# Supplementary Note: Side-Chain Preferences at a Helical Minibinder Interface with a Staphylococcal DinB Family Protein

## The target and the starting design

The target was a DinB family protein from *Staphylococcus*; the sequence used may be a single domain of it.

Target sequence: MMDLNEYEWVKQNRNILLEQCSILDENEFSKEFEFGFQSIKKSLIHIAGCYHAWLGSFVLEKTKTPLFTSEEIEELEIDDIKQYFLQADQYMEEILKRSSNELDNYIEKSPEWKQGNETIMKTMHQLLFHSVTHEYHHKGQIVTMLRMLGYTPNNTDVLFLDI

The binder was an 80-residue helical minibinder.

Starting design: QSEEEIFDFLSSFKKKSREELLKFVRENEDFFEDVFEKYFDEFDSFSDLLEELEDESEESDKLLRRLFRKARDFFFMQNV

Here is the predicted structure of the unmutated complex.
């Protein structure tokens, strides 16, 4: 089971990536590629959105509108995205303080943000693990986009954190 | 159409011809009706949108490309 210390490592990895993305100009940040979630900007928002959707909305029920619309995304800047991640961190850290018994209880309902009536039955443990692995999946795509723009990605492996 | 096929088509829609895009809309009308309901309130119905898309004009092409941008965003944003 992931704990708060391990999530701190996830946050440190992400901060290295966010700081590198902060040096991009608007054209680079919003440039669309024909894979993944299209741009570095959209990919970062999608990563944070996964935490908001599953943890903030589905588990904690603190929002019914966890995701931005495509119109809202156009207006977001890197600092807005950092704030979106800070809120996501608050959701994750609240869940990680709960007992193992609570984390393994099933939640069964329809997600507020999804079109349709599909019922999802998952535990908090499954959803927090999904959110972290989802982040690392899309981080790999962002790293590829950075290379295609001509940047050398900063090292974001946990093994090489100064901890 | 599988979710992977929809993802791949939407990821590369800018390279598709008008004929390819219209065919995809016709093959996936339920999905595009959901996209319509979310983003296209300037039309009275999905049928009105489809009728407008059948014209071969620059305005129709712009509308079709906008439909696919919204479809891509709709699909990708929910895929968390």
């Amino acid at each position: 089971m992931m704990d708060l210390n391990e999530y701190e490592w996830v946050k440190q990895n992400r901060n290295i990536l966010l700081e590198q993305c902060s040096i991009l100009d608007e054209n680079e940040f919003s440039k669309e590629f024909e894979f993944g979630f299209q741009s570095i900007k959209k990919s970062l928002i999608h990563i944070a959105g996964c935490y908001h959707a599953w943890l903030g909305s589905f588990v904690l029920e603190k929002t019914k509108t966890p995701l931005f619309t495509s119109e809202e995304i156009e207006e977001l800047e890197i600092d807005d995205i950092k704030q979106y991640f800070l809120q996501a961190d608050q959701y994750m850290e609240e869940i990680l303080k709960r007992s193992s018994n609570e984390l393994d209880n099933y939640i069964e309902k329809s997600p507020e943000w999804k079109q349709g009536n599909e019922t999802i039955m998952k535990t908090m443990h499954q959803l927090l693990f999904h959110s972290v692995t989802h982040e690392y999946h899309h981080k790999g795509q962002i790293v590829t986009m950075l290379r295609m723009l001509g940047y050398t990605p900063n090292n974001t492996d946990v093994l090489f954190l100064d901890i | 159409q599988s979710e992977e096929e929809i993802f791949d088509f939407l990821s590369s829609f800018k390279k598709k011809s008008r004929e390819e895009l219209l065919k995809f809309v016709r093959e996936n009308e339920d999905f595009f009706e959901d996209v319509f309901e979310k983003y296209f309130d300037e039309f009275d119905s999905f049928s009105d949108l489809l009728e407008e898309l059948e014209d071969e004009s620059e305005e129709s092409d712009k509308l079709l490309r906008r439909l696919f941008r919204k479809a891509r965003d709709f699909f990708f944003m929910q895929n968390v």

Every structure and every verdict on binding given here was computed; none was measured.

In the starting model, three binder helices faced the target. On helix 1, Phe7 lay against target Gly36, while Lys14 and Lys15 formed salt bridges with target Glu32 and Glu34. On helix 3, Asp34 rested on target Gln115. Helix 5 contributed most: Lys70 reached target Ser70 and Glu71, Arg72 paired with target Glu32, Asp73 paired with target Lys42, and Phe76 covered target Phe37 and Gln38. The C-terminal Val80 sat among target His46, Cys50 and Trp113.

Each mutant was built on the best design to that point, called the template.

## Helix 5 beside Ser70, Phe37 and the Trp113 loop

The first mutant carried asparagine in place of Lys70. The lysine had hydrogen-bonded to target Ser70 and formed a salt bridge with target Glu71. The interaction made by this variant was predicted to keep the strength of the template, which was retained. Asn70 still hydrogen-bonded to Ser70 but, being uncharged, could not pair with Glu71. That bridge apparently contributed little in this setting.

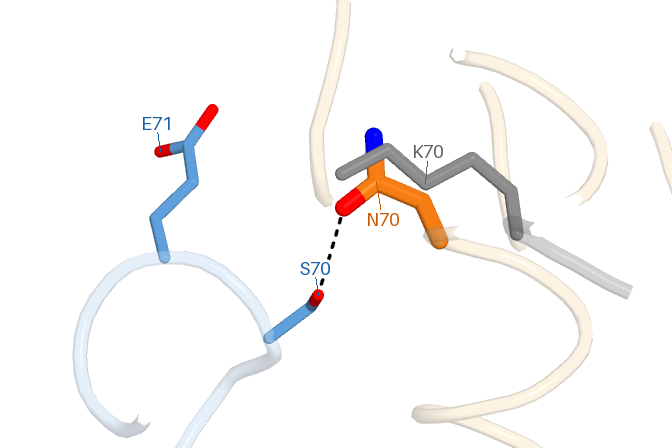
Asparagine in place of Lys70 near target Ser70 and Glu71; the old side chain is gray, the new one orange and the target's residues blue. Throughout, dashed lines are the polar contacts of just the one model drawn; only those that persist from model to model count as bonds in the text.

The next mutant combined arginine in place of Ser12 with serine in place of Phe76. Ser12, on helix 1, had only skirted target Glu34; Phe76 had covered target Phe37 and Gln38. With the two mutations, the affinity of the binder for the target was predicted to rise, and the pair became the template. Arg12 still only skirted Glu34, and Ser76 kept contact with Phe37 alone. Nearby, Gln78 gained a backbone hydrogen bond to target Lys114 and contact with Gln115, and Val80 reached target Leu67. The smaller Ser76 may have let the end of helix 5 settle closer, but the two mutations were not separated.

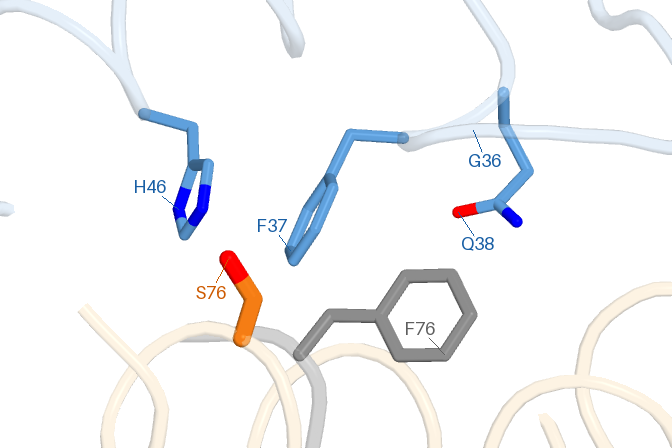
Serine in place of Phe76 near target Gly36, Phe37, Gln38 and His46.

Another pair placed glutamate at Asp48, a helix 4 residue without a lasting target contact, and aspartate at Lys70, which was then paired with target Glu71. Scoring of this mutant against the target placed it level with the template, which stayed in use. Glu48 remained clear of the target, and Asp70 made no lasting contact. An acid could not have bridged to Glu71, yet its loss again carried no visible cost; the contacts do not say why.

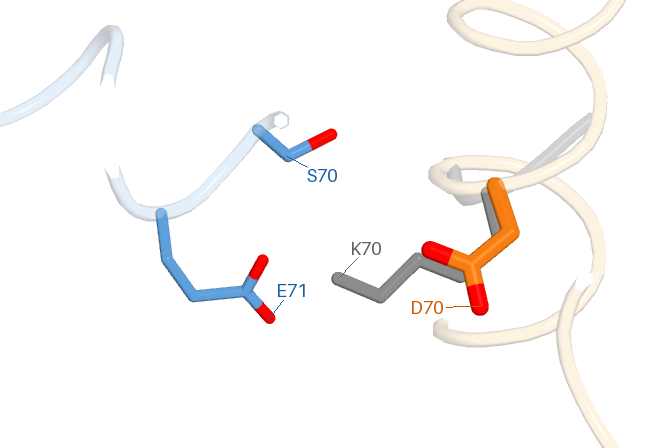
Aspartate in place of Lys70 near target Ser70 and Glu71.

A further double mutant had lysine in place of Arg72 and phenylalanine in place of Gln78. Arg72 had formed a salt bridge with target Glu32 and lain along Gln38, with target Lys42 uncomfortably near. The Gln78 side chain had hydrogen-bonded to the backbone of target Trp113 and Gln115, and its own backbone to Lys114. Scoring suggested poorer binding to the target, and the template was unchanged. The model was too uncertain for new contacts to be read. Phenylalanine cannot replace the side-chain hydrogen bonds of glutamine, a plausible reason for the fall, although the change at Arg72 could have shared in it.

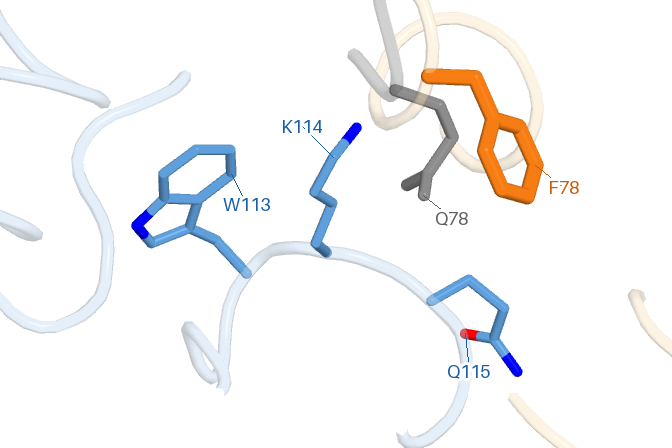
Phenylalanine in place of Gln78 near target Trp113, Lys114 and Gln115.

## Helix 3 facing Ser70 and Gln115

The following mutant had tyrosine in place of Lys38, a helix 3 residue with no lasting target contact. For binding to the target, the mutation was predicted to be inconsequential, and it was not carried forward. Tyr38 came only loosely near target Gln115, so the added aromatic ring probably found little to rest on.

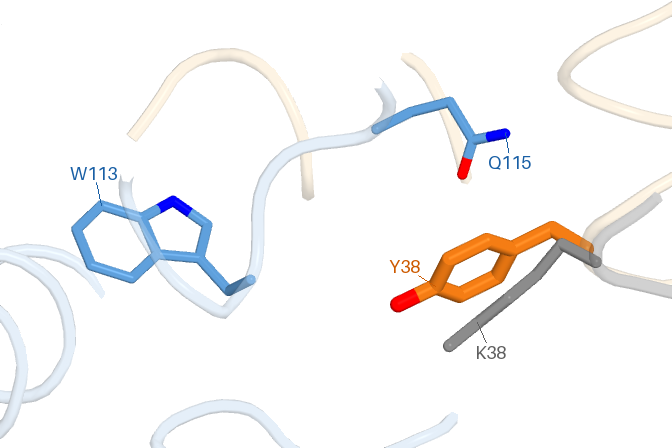
Tyrosine in place of Lys38 near target Trp113 and Gln115.

One position along, glutamate was placed at Tyr39, whose ring had only grazed target Ser70. The interaction made by this variant was predicted to gain strength over the template, and Glu39 was carried forward. Its side chain lay against target Thr69 and Ser70 and hydrogen-bonded to the backbone of Ser70. On helix 5, Asp73 now paired with target Lys42 and touched Ile73, and Ser76 gained a backbone hydrogen bond to His46. In exchange, Glu37 lost its hydrogen bond to Gln115 and Val80 its contact with Leu67. A compact, charged side chain seemed to suit this polar patch better than a large ring.

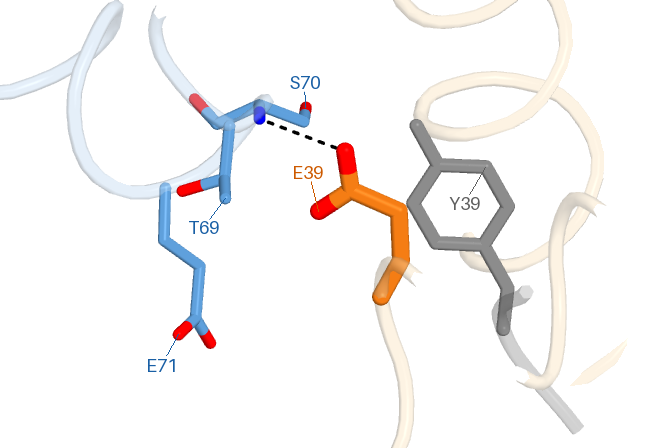
Glutamate in place of Tyr39 near target Thr69, Ser70 and Glu71.

## The end of helix 5 and the start of helix 3

Near the C-terminus, histidine replaced Asn79, which had lain loosely near target His46 and His134. With this mutation, the affinity of the binder for the target was predicted to stay where it was, and the template was kept. His79 remained loosely near His46, while Asp73 lost its contact with Ile73. Because neither side chain engaged the target firmly, the exchange probably had little to act on.

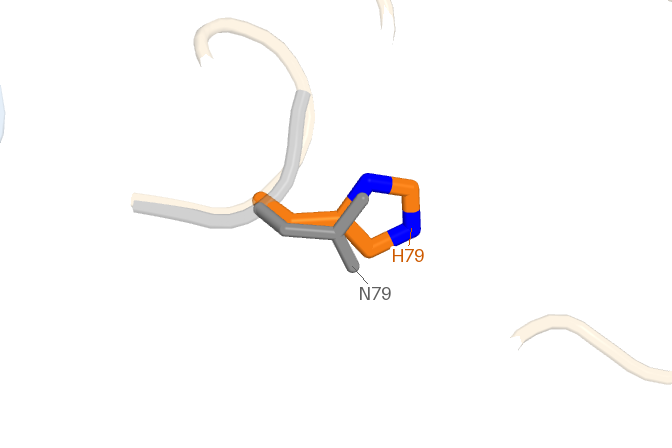
Histidine in place of Asn79, with no target residue close enough to be drawn.

At the start of helix 3, arginine replaced Asp30, which had no lasting target contact. Scoring of this mutant placed it level with the template in predicted binding, and it was not adopted. Arg30 also stayed clear of the target, so even a reversal of charge seemed to go unnoticed there.

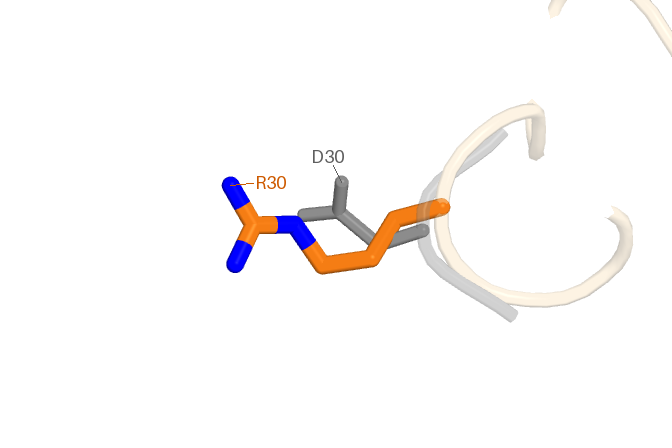
Arginine in place of Asp30, with no target residue close enough to be drawn.

## Gly36, Lys42 and Gln115

A double mutant then had tyrosine in place of both Phe7 and Asp34. Phe7 had lain against target Gly36 and Phe37; Asp34 had touched target Gln115 and hydrogen-bonded to it. Scoring suggested poorer binding to the target, and the template was retained. The Tyr7 side chain hydrogen-bonded to the backbone of Gly36, while Tyr34 touched Gln115 without a hydrogen bond. Met77 gained contact with target His46 and Ile73, and Val80 with Trp54, but Lys70, Asp73 and Ser76 each lost a contact. The extra bulk of Tyr34 may have been poorly accommodated, though the two mutations were not separated.

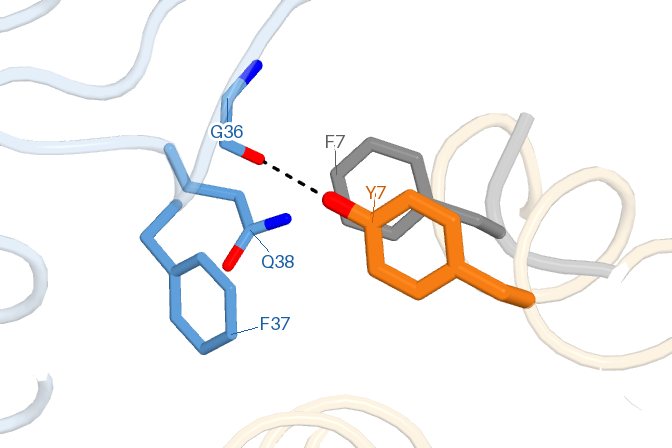
Tyrosine in place of Phe7 near target Gly36, Phe37 and Gln38.

The next pair was alanine in place of Phe31 and asparagine in place of Asp73. Phe31 had no lasting target contact. Asp73 had formed a salt bridge with target Lys42, hydrogen-bonded to Ser70 and touched Ile73. For binding to the target, the pair was predicted to be severely harmful, and the template stood. No reliable contacts could be read from the model. Neutral Asn73 could not have kept the salt bridge with Lys42, but the loss of the large Phe31 ring may have mattered as much.

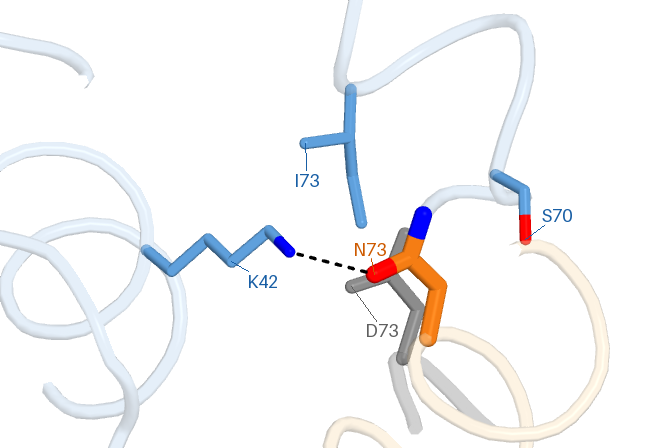
Asparagine in place of Asp73 near target Lys42, Ser70 and Ile73.

Asp34 was then replaced alone, by glycine; the aspartate had again been touching and hydrogen-bonding to target Gln115. The interaction made by this variant was predicted to gain strength over the template, and Gly34 was carried forward. Gly34 itself only skimmed Gln115, but the backbone of Asp30 now hydrogen-bonded to that residue. Removing the side chain may have allowed helix 3 a closer approach.

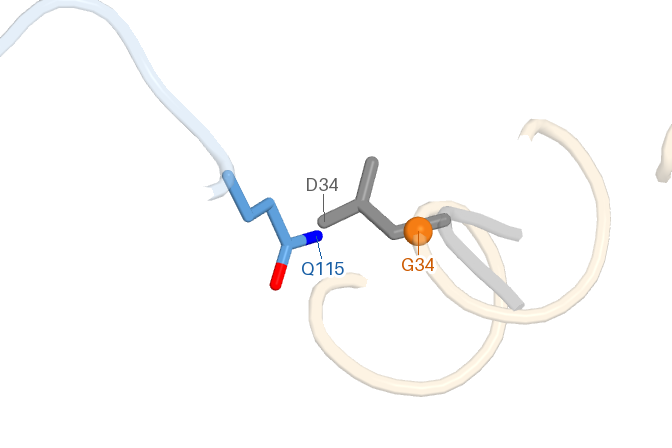
Glycine in place of Asp34 near target Gln115.

## Helix 3 revisited at Glu39 and Phe31

Glutamine was next placed at Glu39, which had rested on target Thr69 and Ser70 and hydrogen-bonded to the backbone of Ser70. With this mutation, the affinity of the binder for the target was predicted to fall, and Glu39 was kept. Gln39 still hydrogen-bonded to Ser70 but lost its broader contact, and Asp73 no longer touched Ile73. Since the two side chains are similar in size, the negative charge itself probably helped.

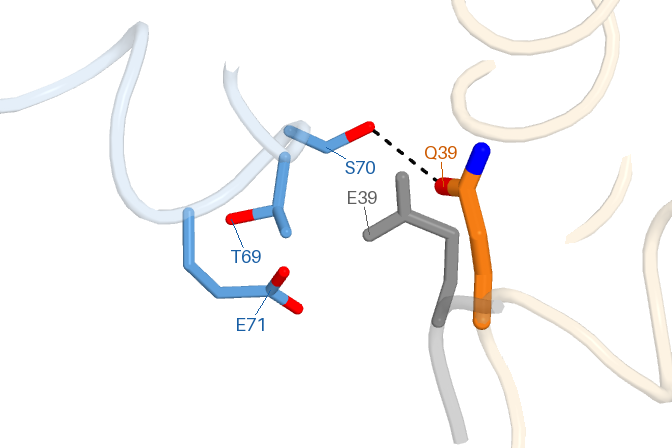
Glutamine in place of Glu39 near target Thr69, Ser70 and Glu71.

Leucine in place of Phe31 followed as a single mutation; the phenylalanine had only grazed target Gln115. Scoring of this mutant against the target placed it far below the template in predicted binding, and Phe31 was kept. Leu31 grazed Gln115 in the same way. Elsewhere, Phe7 lost Gly36, Asp73 lost Ile73, Ser76 lost its hydrogen bond to His46, and Glu39 came near the like-charged Glu71. New contacts from Met77 to Ile73 and from Val80 to Trp54 did not compensate. The direct contacts do not explain so large a fall; the aromatic ring may instead support the binder's own packing.

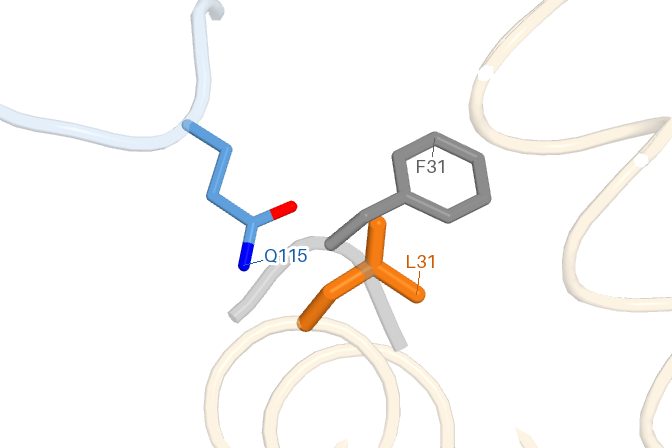
Leucine in place of Phe31 near target Gln115.

## Helix 1 by the Glu34 loop, and the C-terminal pocket

A double mutant had glycine in place of Phe7 and tyrosine in place of Lys38. Phe7 had lain against target Gly36 and Phe37, and Lys38 had passed loosely by Thr69. Scoring suggested better binding to the target, and both mutations entered the template. Gly7 made no lasting contact, and Tyr38 came only loosely near target Glu112 and Trp113. Meanwhile, Ser11 and Arg12 came to rest on Glu34. Losing the bulky ring may have let helix 1 settle against this loop. Tyr38 alone had been neutral in an earlier template, but its share here was not isolated.

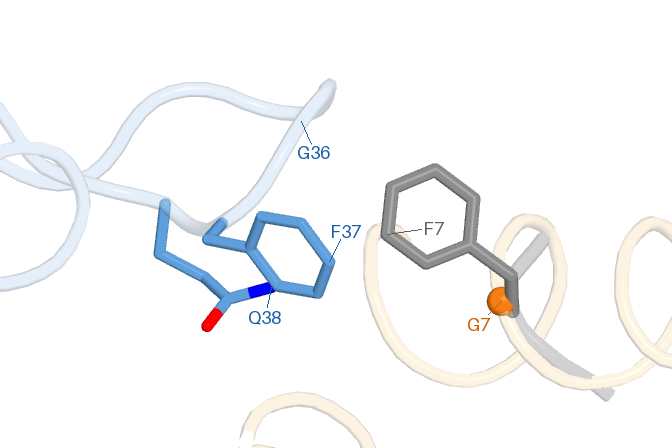
Glycine in place of Phe7 near target Gly36, Phe37 and Gln38.

Arginine in place of Asp8, a helix 1 residue away from the target, was then combined with asparagine in place of Lys70, which touched target Ser70 and paired with Glu71. For binding to the target, the combination was predicted to be harmful, and it was dropped. Arg8 found no contact; Asn70 hydrogen-bonded to Ser70 but lost the salt bridge. That lost charge pairing could have contributed, although Asn70 alone had been neutral in the starting design.

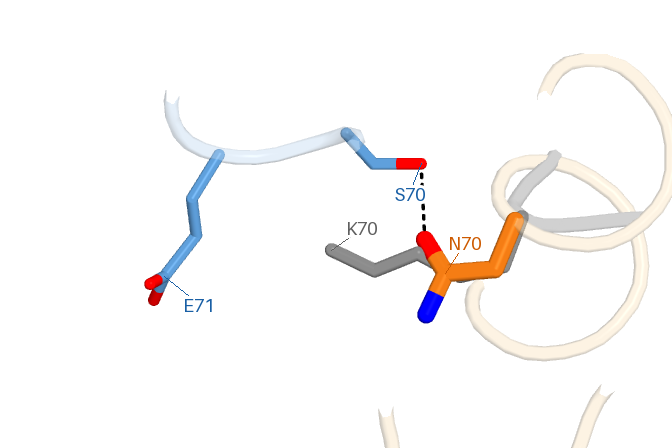
Asparagine in place of Lys70 near target Ser70 and Glu71, in the later template.

Asparagine at Lys70 was also paired with leucine in place of Val80. Lys70 had the same contacts as before, while Val80 filled a pocket formed by target His46, Cys50, Leu67 and Trp113, with backbone hydrogen bonds to Trp54 and His130. The interaction made by this variant was predicted to lose strength against the template, which remained in place. Asn70 only brushed Ser70, whereas Leu80 kept every contact of the valine and added Gly49. The missing charge at position 70 is a likelier reason than any lost contact at position 80, but a poor fit of the larger leucine cannot be excluded.

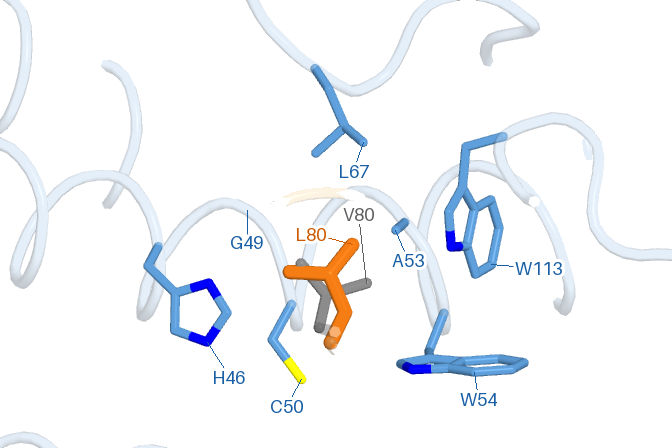
Leucine in place of Val80 near target His46, Gly49, Cys50, Ala53, Trp54, Leu67 and Trp113.

## The overall best design

The best design was the template containing Gly7, Arg12, Gly34, Tyr38, Glu39 and Ser76. It was predicted to bind far better than the starting design, with a confidently modelled interface.

Final design: QSEEEIGDFLSRFKKKSREELLKFVRENEDFFEGVFEYEFDEFDSFSDLLEELEDESEESDKLLRRLFRKARDFFSMQNV

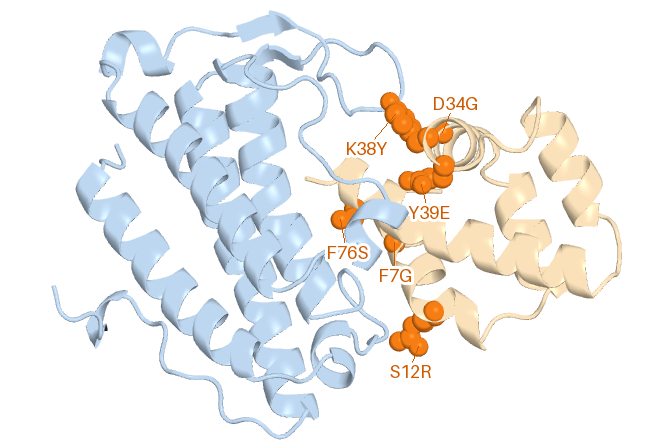
The whole final complex, with the target in pale blue, the binder in pale orange and the side chains that differ from the start as orange spheres.

## What this target wants from a binder

The predictions favored a charge-matched, closely seated interface. Lys14, Lys15 and Arg72 faced the acidic target residues Glu32 and Glu34, and Asp73 faced Lys42. These pairings recurred in the models, but none was tested alone, so their individual worth is inferred.

The clearest lesson was at position 39, where glutamate beside Thr69 and Ser70 was preferred to both tyrosine and glutamine: a compact acid is favored there. At position 34, glycine was preferred to aspartate, and tyrosine appeared only in a weaker pair, so bulk against Gln115 is best avoided. Glycine at position 7 and serine at position 76 also point toward small residues near Gly36 and Phe37, but each arrived with a partner mutation.

Phe31 should be kept, despite its slight contact with the target. Lys70 is the safer choice beside Glu71: its replacement was neutral early and accompanied losses later, always with a second mutation in the later cases. A polar Gln78 suits the backbone around Trp113 and Gln115, and Val80 suits its pocket, though the evidence against phenylalanine and leucine there came from pairs. Positions 30 and 79 tolerated the single changes tried and offer little obvious leverage.